Scientist: The target is a response regulator from a Planctomycetales bacterium, with this sequence: MANSKRILLVEDDHDVAQGTSMRLRRAGYHVIHAADGEQGVSEALKHGPDAILLDVRMPRMNGLDVLEELRKSHETMKIPVVMLSASLLDQQAALEAGARYFLKKPYDRDTLLAAVECATKNPNLHLNRGCHEKHLNR

The starting minibinder is: SEEELRKEIRAFVKKGQRLAYGIQDRLGVDKDSELGKKISKFLVLIIKARQDPDARKEAKALYEELKKQ

In silico complex, binder last:
């Protein structure tokens, strides 16, 4: 099955990243991996992915810091972000910072794939302004 | 309006996730149990609720069932 959608996975744990990437690739996604928050911002700017999977808990630059940084640039501000966290306590902050979805670890495969599918099918639901908006009739 | 609907869906998704995860934490739900399967189905449907009105309707019905837990 061919799927042209590209997913940026920002995850510092190599084994977790490998497992998550494999699940996404088997579902037909093209996966780009960033091992830390700075790399995540850089790869998002470089590749313009259709969605970002972003772990909240990372050393130095956590996922909420990454999300804030992504919202500063026109090129990345509208990319839908799925935040991943072991703690439900992060849900409120993630959603207020603009995350499209929040998944609590451990999440099952169907929930992960549903979030990615939904994010990539409607990457811009209403708020983002970019080249694509010049063709929209409001 | 469309913006009001988006806000309502976002609020529902948030409280639905809190309910489902709260049940899992409180009761230690076995994923293969009938309740575990219902929670898993609900979590998928609630993700889809933003884009799929049928999923949204089904998620709302399951939400009311799960509240009884």
């Amino acid at each position: 099955m061919a799927n042209s959608k590209r997913i940026l996975l920002v995850e510092d744990d190599h084994d977790v990243a490998q497992g998550t990437s494999m699940r996404l690739r088997r579902a037909g996604y093209h996966v780009i991996h960033a091992a830390d928050g700075e790399q995540g911002v850089s790869e998002a700017l470089k590749h313009g992915p259709d969605a970002i999977l972003l772990d909240v808990r990372m050393p130095r630059m956590n996922g909420l810091d990454v999300l804030e940084e992504l919202r500063k640039s026109h090129e990345t501000m509208k990319i839908p972000v799925v935040m991943l966290s072991a703690s439900l306590l992060d849900q409120q902050a993630a959603l207020e910072a603009g995350a499209r979805y929040f998944l609590k670890k451990p999440y099952d495969r169907d929930t992960l794939l549903a979030a990615v599918e939904c994010a990539t099918k409607n990457p811009n639901l209403h708020l983002n302004r970019g080249c694509h908006e010049k063709h929209l009739n409001r | 309006s469309e913006e009001e609907l988006r806000k309502e869906i976002r609020a529902f998704v948030k409280k639905g996730q809190r309910l489902a995860y709260g049940i899992q934490d409180r009761l230690g739900v076995d994923k293969d149990s009938e309740l575990g399967k219902k929670i898993s189905k609900f979590l998928v449907l609630i993700i889809k609720a933003r884009q799929d009105p049928d999923a949204r309707k089904e998620a709302k019905a399951l939400y009311e069932e799960l509240k009884k837990q």

Colleague: All the structures and binding changes here are computed, not measured.

Scientist: Should the binder's I47→V mutant bind worse than the starting design?

Colleague: Yes, it is predicted to be worse, so the start remains the working design. On helix 2, I47 rests against the target's Y101, A114 and A115. Valine keeps those contacts and adds C118, but the binder shifts, perhaps because the shorter side chain fills this hydrophobic patch less well.

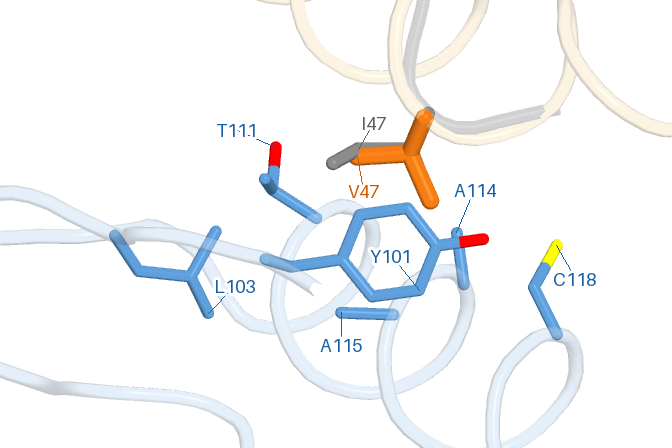
I47→V near target Y101, A114, A115 and C118, with the old side chain gray, the new one orange and target residues blue. In every panel, a dashed line is a polar contact in that particular model; the description keeps to bonds found in a majority of the models.

Scientist: Does K14→I/V44→Y do anything to binding?

Colleague: It strengthens predicted binding and becomes the working design. On helix 1, isoleucine gives up lysine's contact and hydrogen bond with target Q92, stays against Q91 and L95, and bonds to Q91 through its own backbone. On helix 2, the larger tyrosine reaches target A114 as well as D110, and binder I47 gains target L103. Better nonpolar packing may explain it, though neither edit can take sole credit.

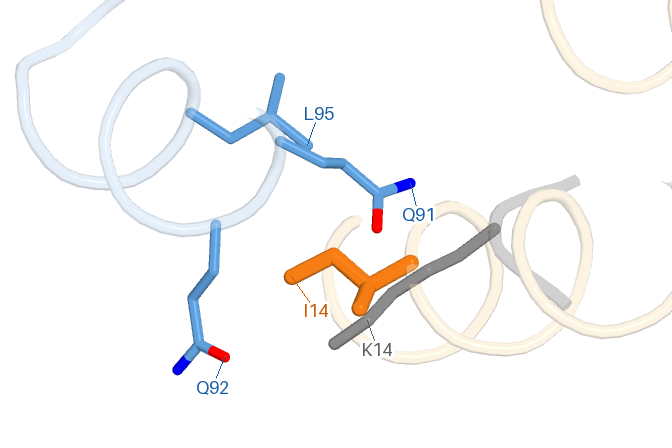
K14→I beside target Q91, Q92 and L95.

Scientist: Does binding get worse or better with I14→Q/L43→F?

Colleague: Much worse, most likely, so both are dropped. Glutamine still lies against target Q91 and L95 but loses the backbone hydrogen bond. Phenylalanine, on helix 2, only grazes target D108 and T111. Binder R10 gains target L95, while I47 loses L103. Either the added polarity or the added bulk could be responsible.

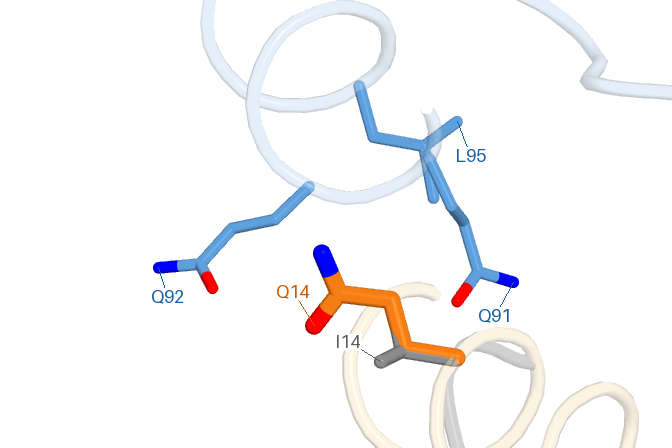
I14→Q beside target Q91, Q92 and L95.

Scientist: What does Y21→F do to the interaction?

Colleague: It loosens it sharply in the prediction, so tyrosine stays. On helix 1, both rings sit against the target's L88 and K104, but only tyrosine hydrogen-bonds to the K104 backbone. Since the two differ by just a hydroxyl, that bond looks important.

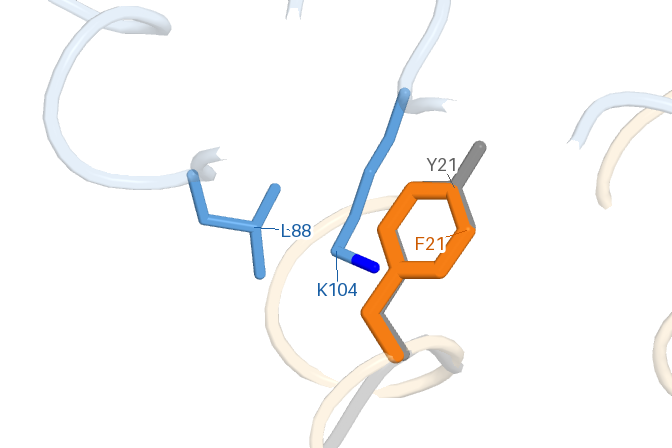
Y21→F beside target L88 and K104.

Scientist: Does V13→I/R50→P favour binding or disfavour it?

Colleague: Neither, the prediction suggests, and the working design stands. Position 13, on helix 1, only brushes the target either way. Proline on helix 2 removes a positive charge near target R100 and trades contacts with Y101 and L125 for L127. The binder shifts: its D25 gains a salt bridge to target K104, while its I14 loses packing against Q91 and its Q51 loses a bond to the C118 backbone. Gains and losses may cancel.

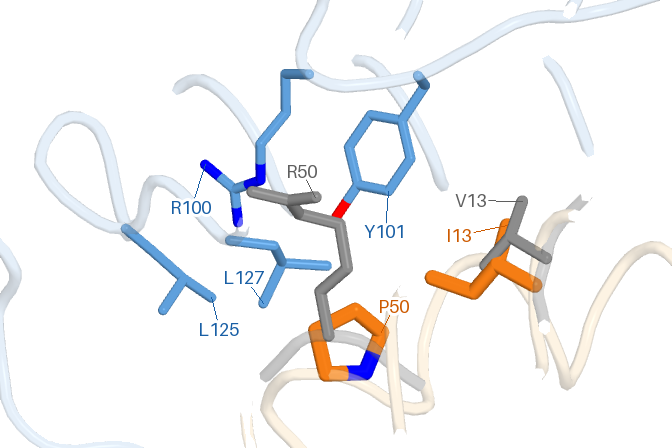
R50→P and V13→I, with target R100, Y101, L125 and L127.

Scientist: Where does Q17→S/I47→Y stand relative to the working design?

Colleague: Far behind in predicted binding, and it is discarded. The complex has no reliable modelled arrangement, so the new contacts are unknown. On helix 1, Q17 hydrogen-bonds to target Q91 and the F102 backbone, which serine may be too short to reach. Tyrosine may also crowd the patch that holds I47.

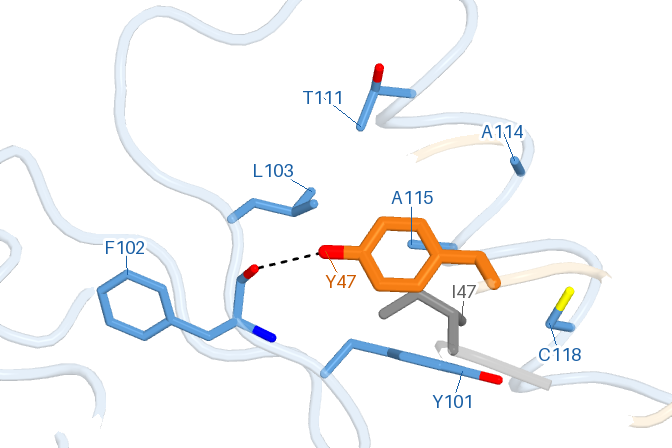
I47→Y among target Y101, L103, A114 and A115.

Scientist: Should R56→Q bind worse than the working design?

Colleague: No, it is predicted to bind about the same, and it isn't kept. Neither side chain makes a lasting target contact from this spot on helix 3.

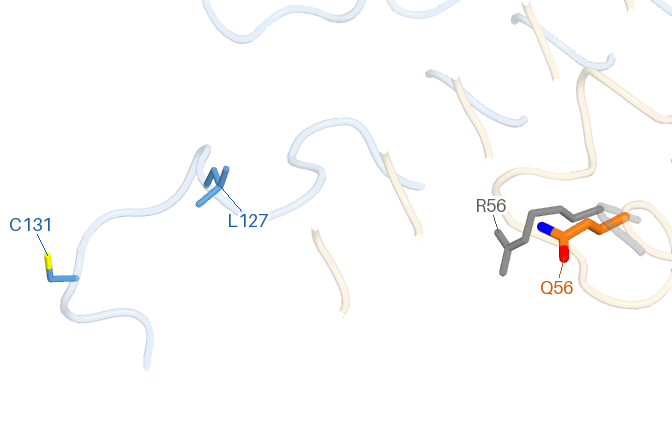
R56→Q with target L127 and C131.

Scientist: Does R50→A affect binding at all?

Colleague: Yes, it weakens predicted binding, so arginine stays. Alanine loses the target's Y101 and L125 and only grazes L127. The binder shifts, bringing its R10 against target L95 and N128. Removing the like charge near R100 is apparently not enough. The earlier proline mutant may have coped through firmer contact with L127, though it carried a second edit.

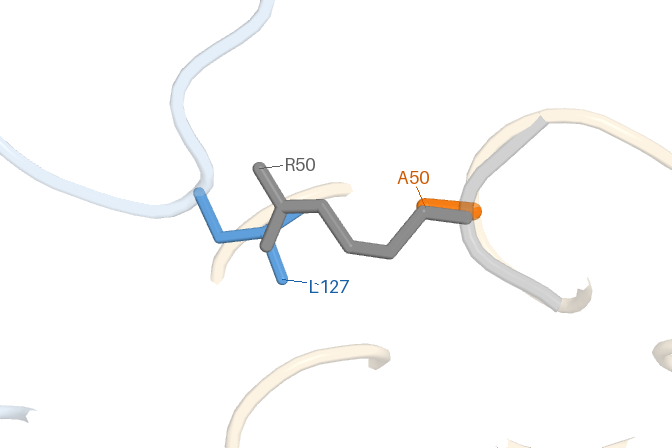
R50→A near target L127, with the old binder laid onto the new pose.

Scientist: Is binding worse or better with I9→L/Q51→Y?

Colleague: Most likely neither, so nothing is carried forward. On helix 1, leucine loses a faint touch with target L127. On helix 2, tyrosine stays against target C118 but lacks glutamine's hydrogen bond to its backbone, suggesting that bond is dispensable.

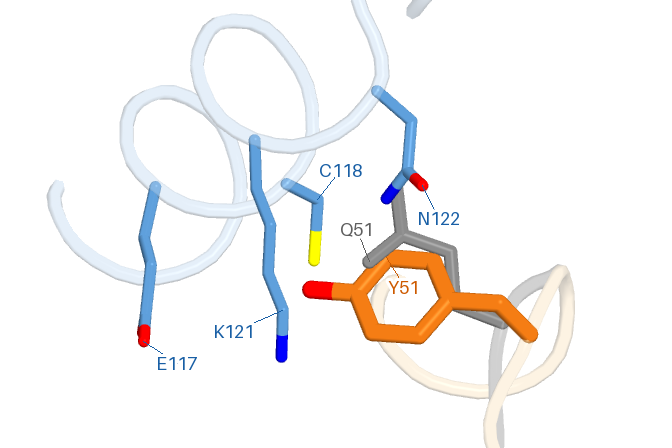
Q51→Y near target C118 and N122, with the old binder laid onto the new pose.

Scientist: Say what K48→M does to the interaction.

Colleague: It is predicted to loosen it, so lysine stays. From helix 2, methionine settles against target C118, which lysine only skims, but the binder shifts. The contacts don't explain the loss.

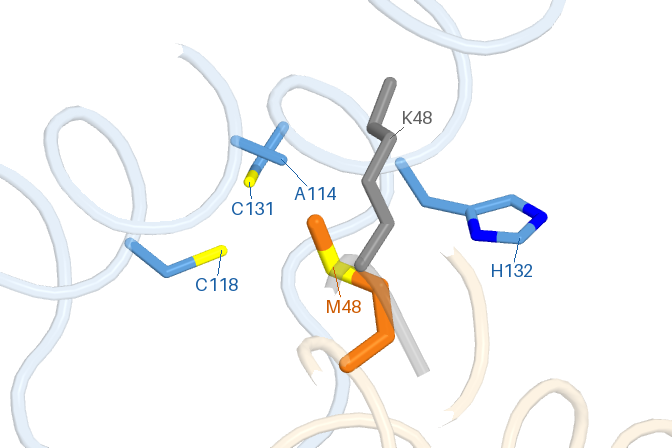
K48→M near target A114 and C118.

Scientist: Does I9→V/Y21→Q favour binding?

Colleague: The prediction disfavours it, and we keep the working design. Valine loses the faint touch with target L127. Glutamine contacts target L88 and hydrogen-bonds to K104, but lacks tyrosine's packing against K104 and its bond to that backbone. Binder R10 and Q17 gain packing against target L95 and Q91, respectively. The setback is smaller than with phenylalanine, perhaps because a polar link survives, though the second edit clouds the comparison.

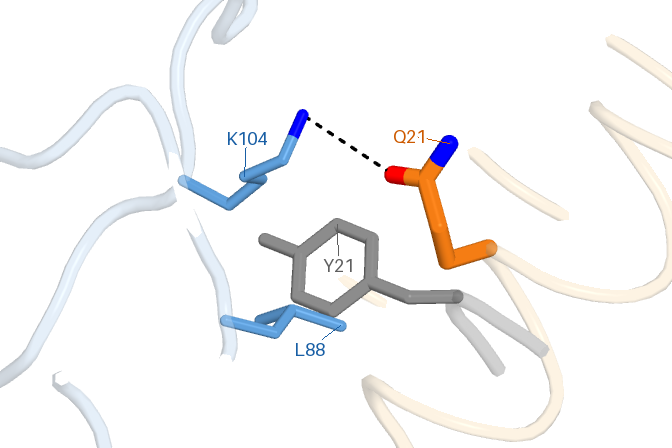
Y21→Q beside target L88 and K104.

Scientist: Where does R10→M stand against the working design?

Colleague: Ahead, by prediction, and it becomes the working design. On helix 1, arginine hardly reaches target L95 and E96, whereas methionine nestles against L95, plausibly a better partner for a leucine. Binder R6 and R50 gain hydrogen bonds to the backbones of target L125 and R100, respectively, and binder Q51 switches its bond from C118 to Y101.

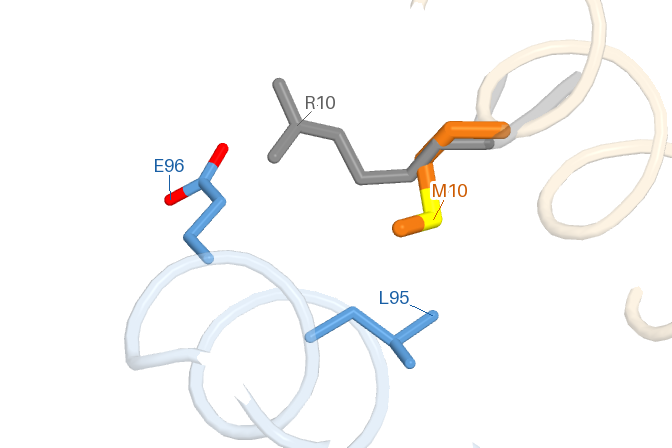
R10→M beside target L95 and E96.

Scientist: Should I14→S/Y44→K bind worse than that?

Colleague: Yes, far worse in the prediction, so it is set aside. No trustworthy binding arrangement emerges. Serine offers little to replace isoleucine against target Q91 and L95. Lysine could in principle pair with target D110, but it removes the ring covering D110 and A114. Either loss might matter.

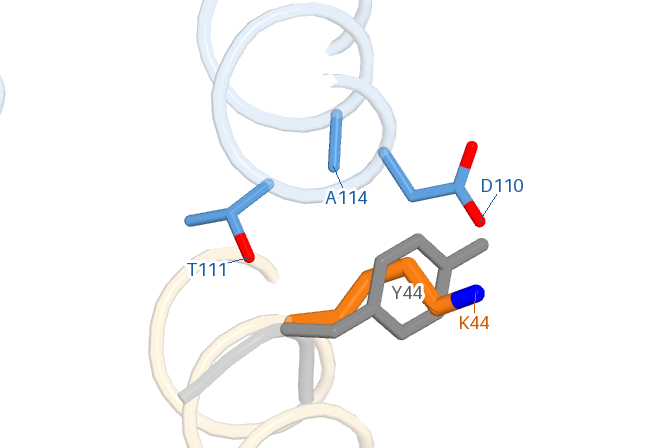
Y44→K near target D110, T111 and A114.

Scientist: Does E2→D/D52→E do anything to binding?

Colleague: Not really; it is predicted to be neutral and isn't adopted. Early in helix 1, aspartate keeps the contact with target L127 and adds a salt bridge to R129, which may be too exposed to contribute much. Position 52, in a binder loop, has no consistent target contact either way.

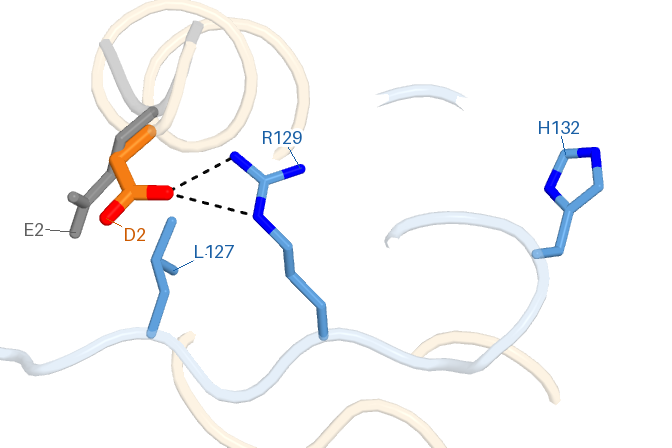
E2→D near target L127 and R129.

Scientist: Does binding get worse or better with S1→Q/P53→E?

Colleague: Better, most likely, and this becomes the working design. The contacts don't show why. Position 1, at the binder's tip, makes no stable target contact before or after, and glutamate on helix 3 loses proline's contact with target N128.

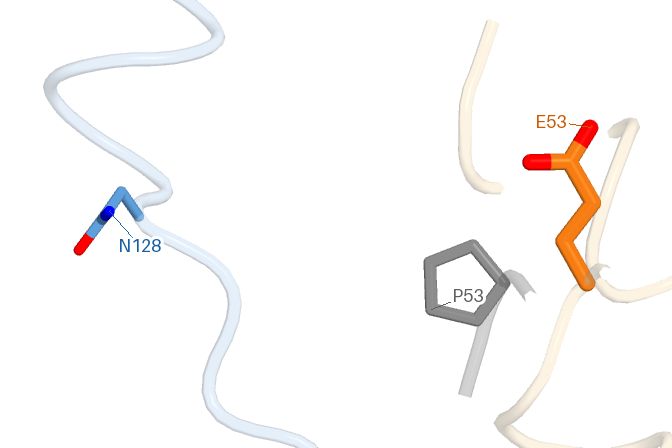
P53→E near target N128.

Scientist: What does Y44→I/I47→V do to the interaction?

Colleague: It loosens the predicted interaction greatly, so both are rejected. Isoleucine at 44 keeps target D110 and A114 and adds T111, while valine at 47 trades L103 and T111 for C118. Binder R6 loses its hold on target L125 and L127, and binder K31 loses its salt bridge to D108. The result echoes I47→V alone, though the missing ring may also contribute.

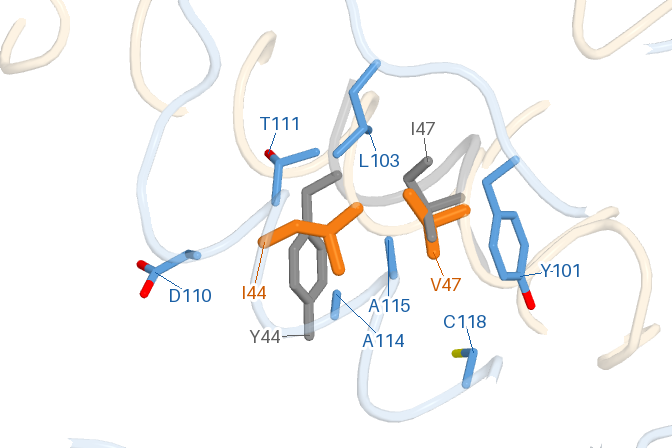
Y44→I/I47→V among target Y101, L103, D110, T111 and A114.

Scientist: Which design is best overall?

Colleague: The one carrying S1→Q/R10→M/K14→I/V44→Y/P53→E. It has a confidently modelled interface and is predicted to bind far better than the start. Its sequence is: QEEELRKEIMAFVIKGQRLAYGIQDRLGVDKDSELGKKISKFLYLIIKARQDEDARKEAKALYEELKKQ

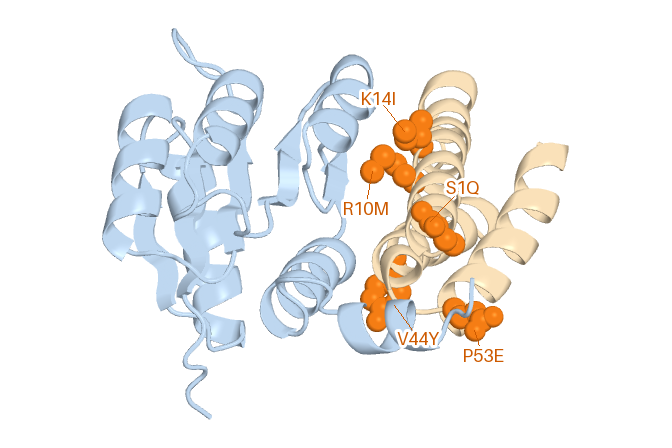
The final complex, with the target pale blue, the binder pale orange and side chains that differ from the start as orange spheres.

Scientist: So what does this target want from a binder?

Colleague: The predictions favour two helices combining hydrophobic fit with well-placed hydrogen bonds. On the binder's helix 1, they favour methionine at 10 against target L95, and tyrosine at 21 to reach the K104 backbone. On helix 2, they favour isoleucine at 47 against target Y101, L103 and A114, and arginine over alanine at 50. Isoleucine at 14, by target Q91, and tyrosine at 44, over D110 and A114, are supported as a pair.

Polar contacts surround these, though their individual worth is unknown: binder Q17 bonds to target Q91 and F102, D25 to K104, and K31 and S40 to D108. Binder positions 2, 51, 52 and 56 seem more tolerant.

The predictions argue against removing the hydroxyl at 21, shortening 47 or placing methionine at 48. Less certainly, since these come with other edits, they disfavour polar side chains at 14, losing the ring at 44 and adding one at 47.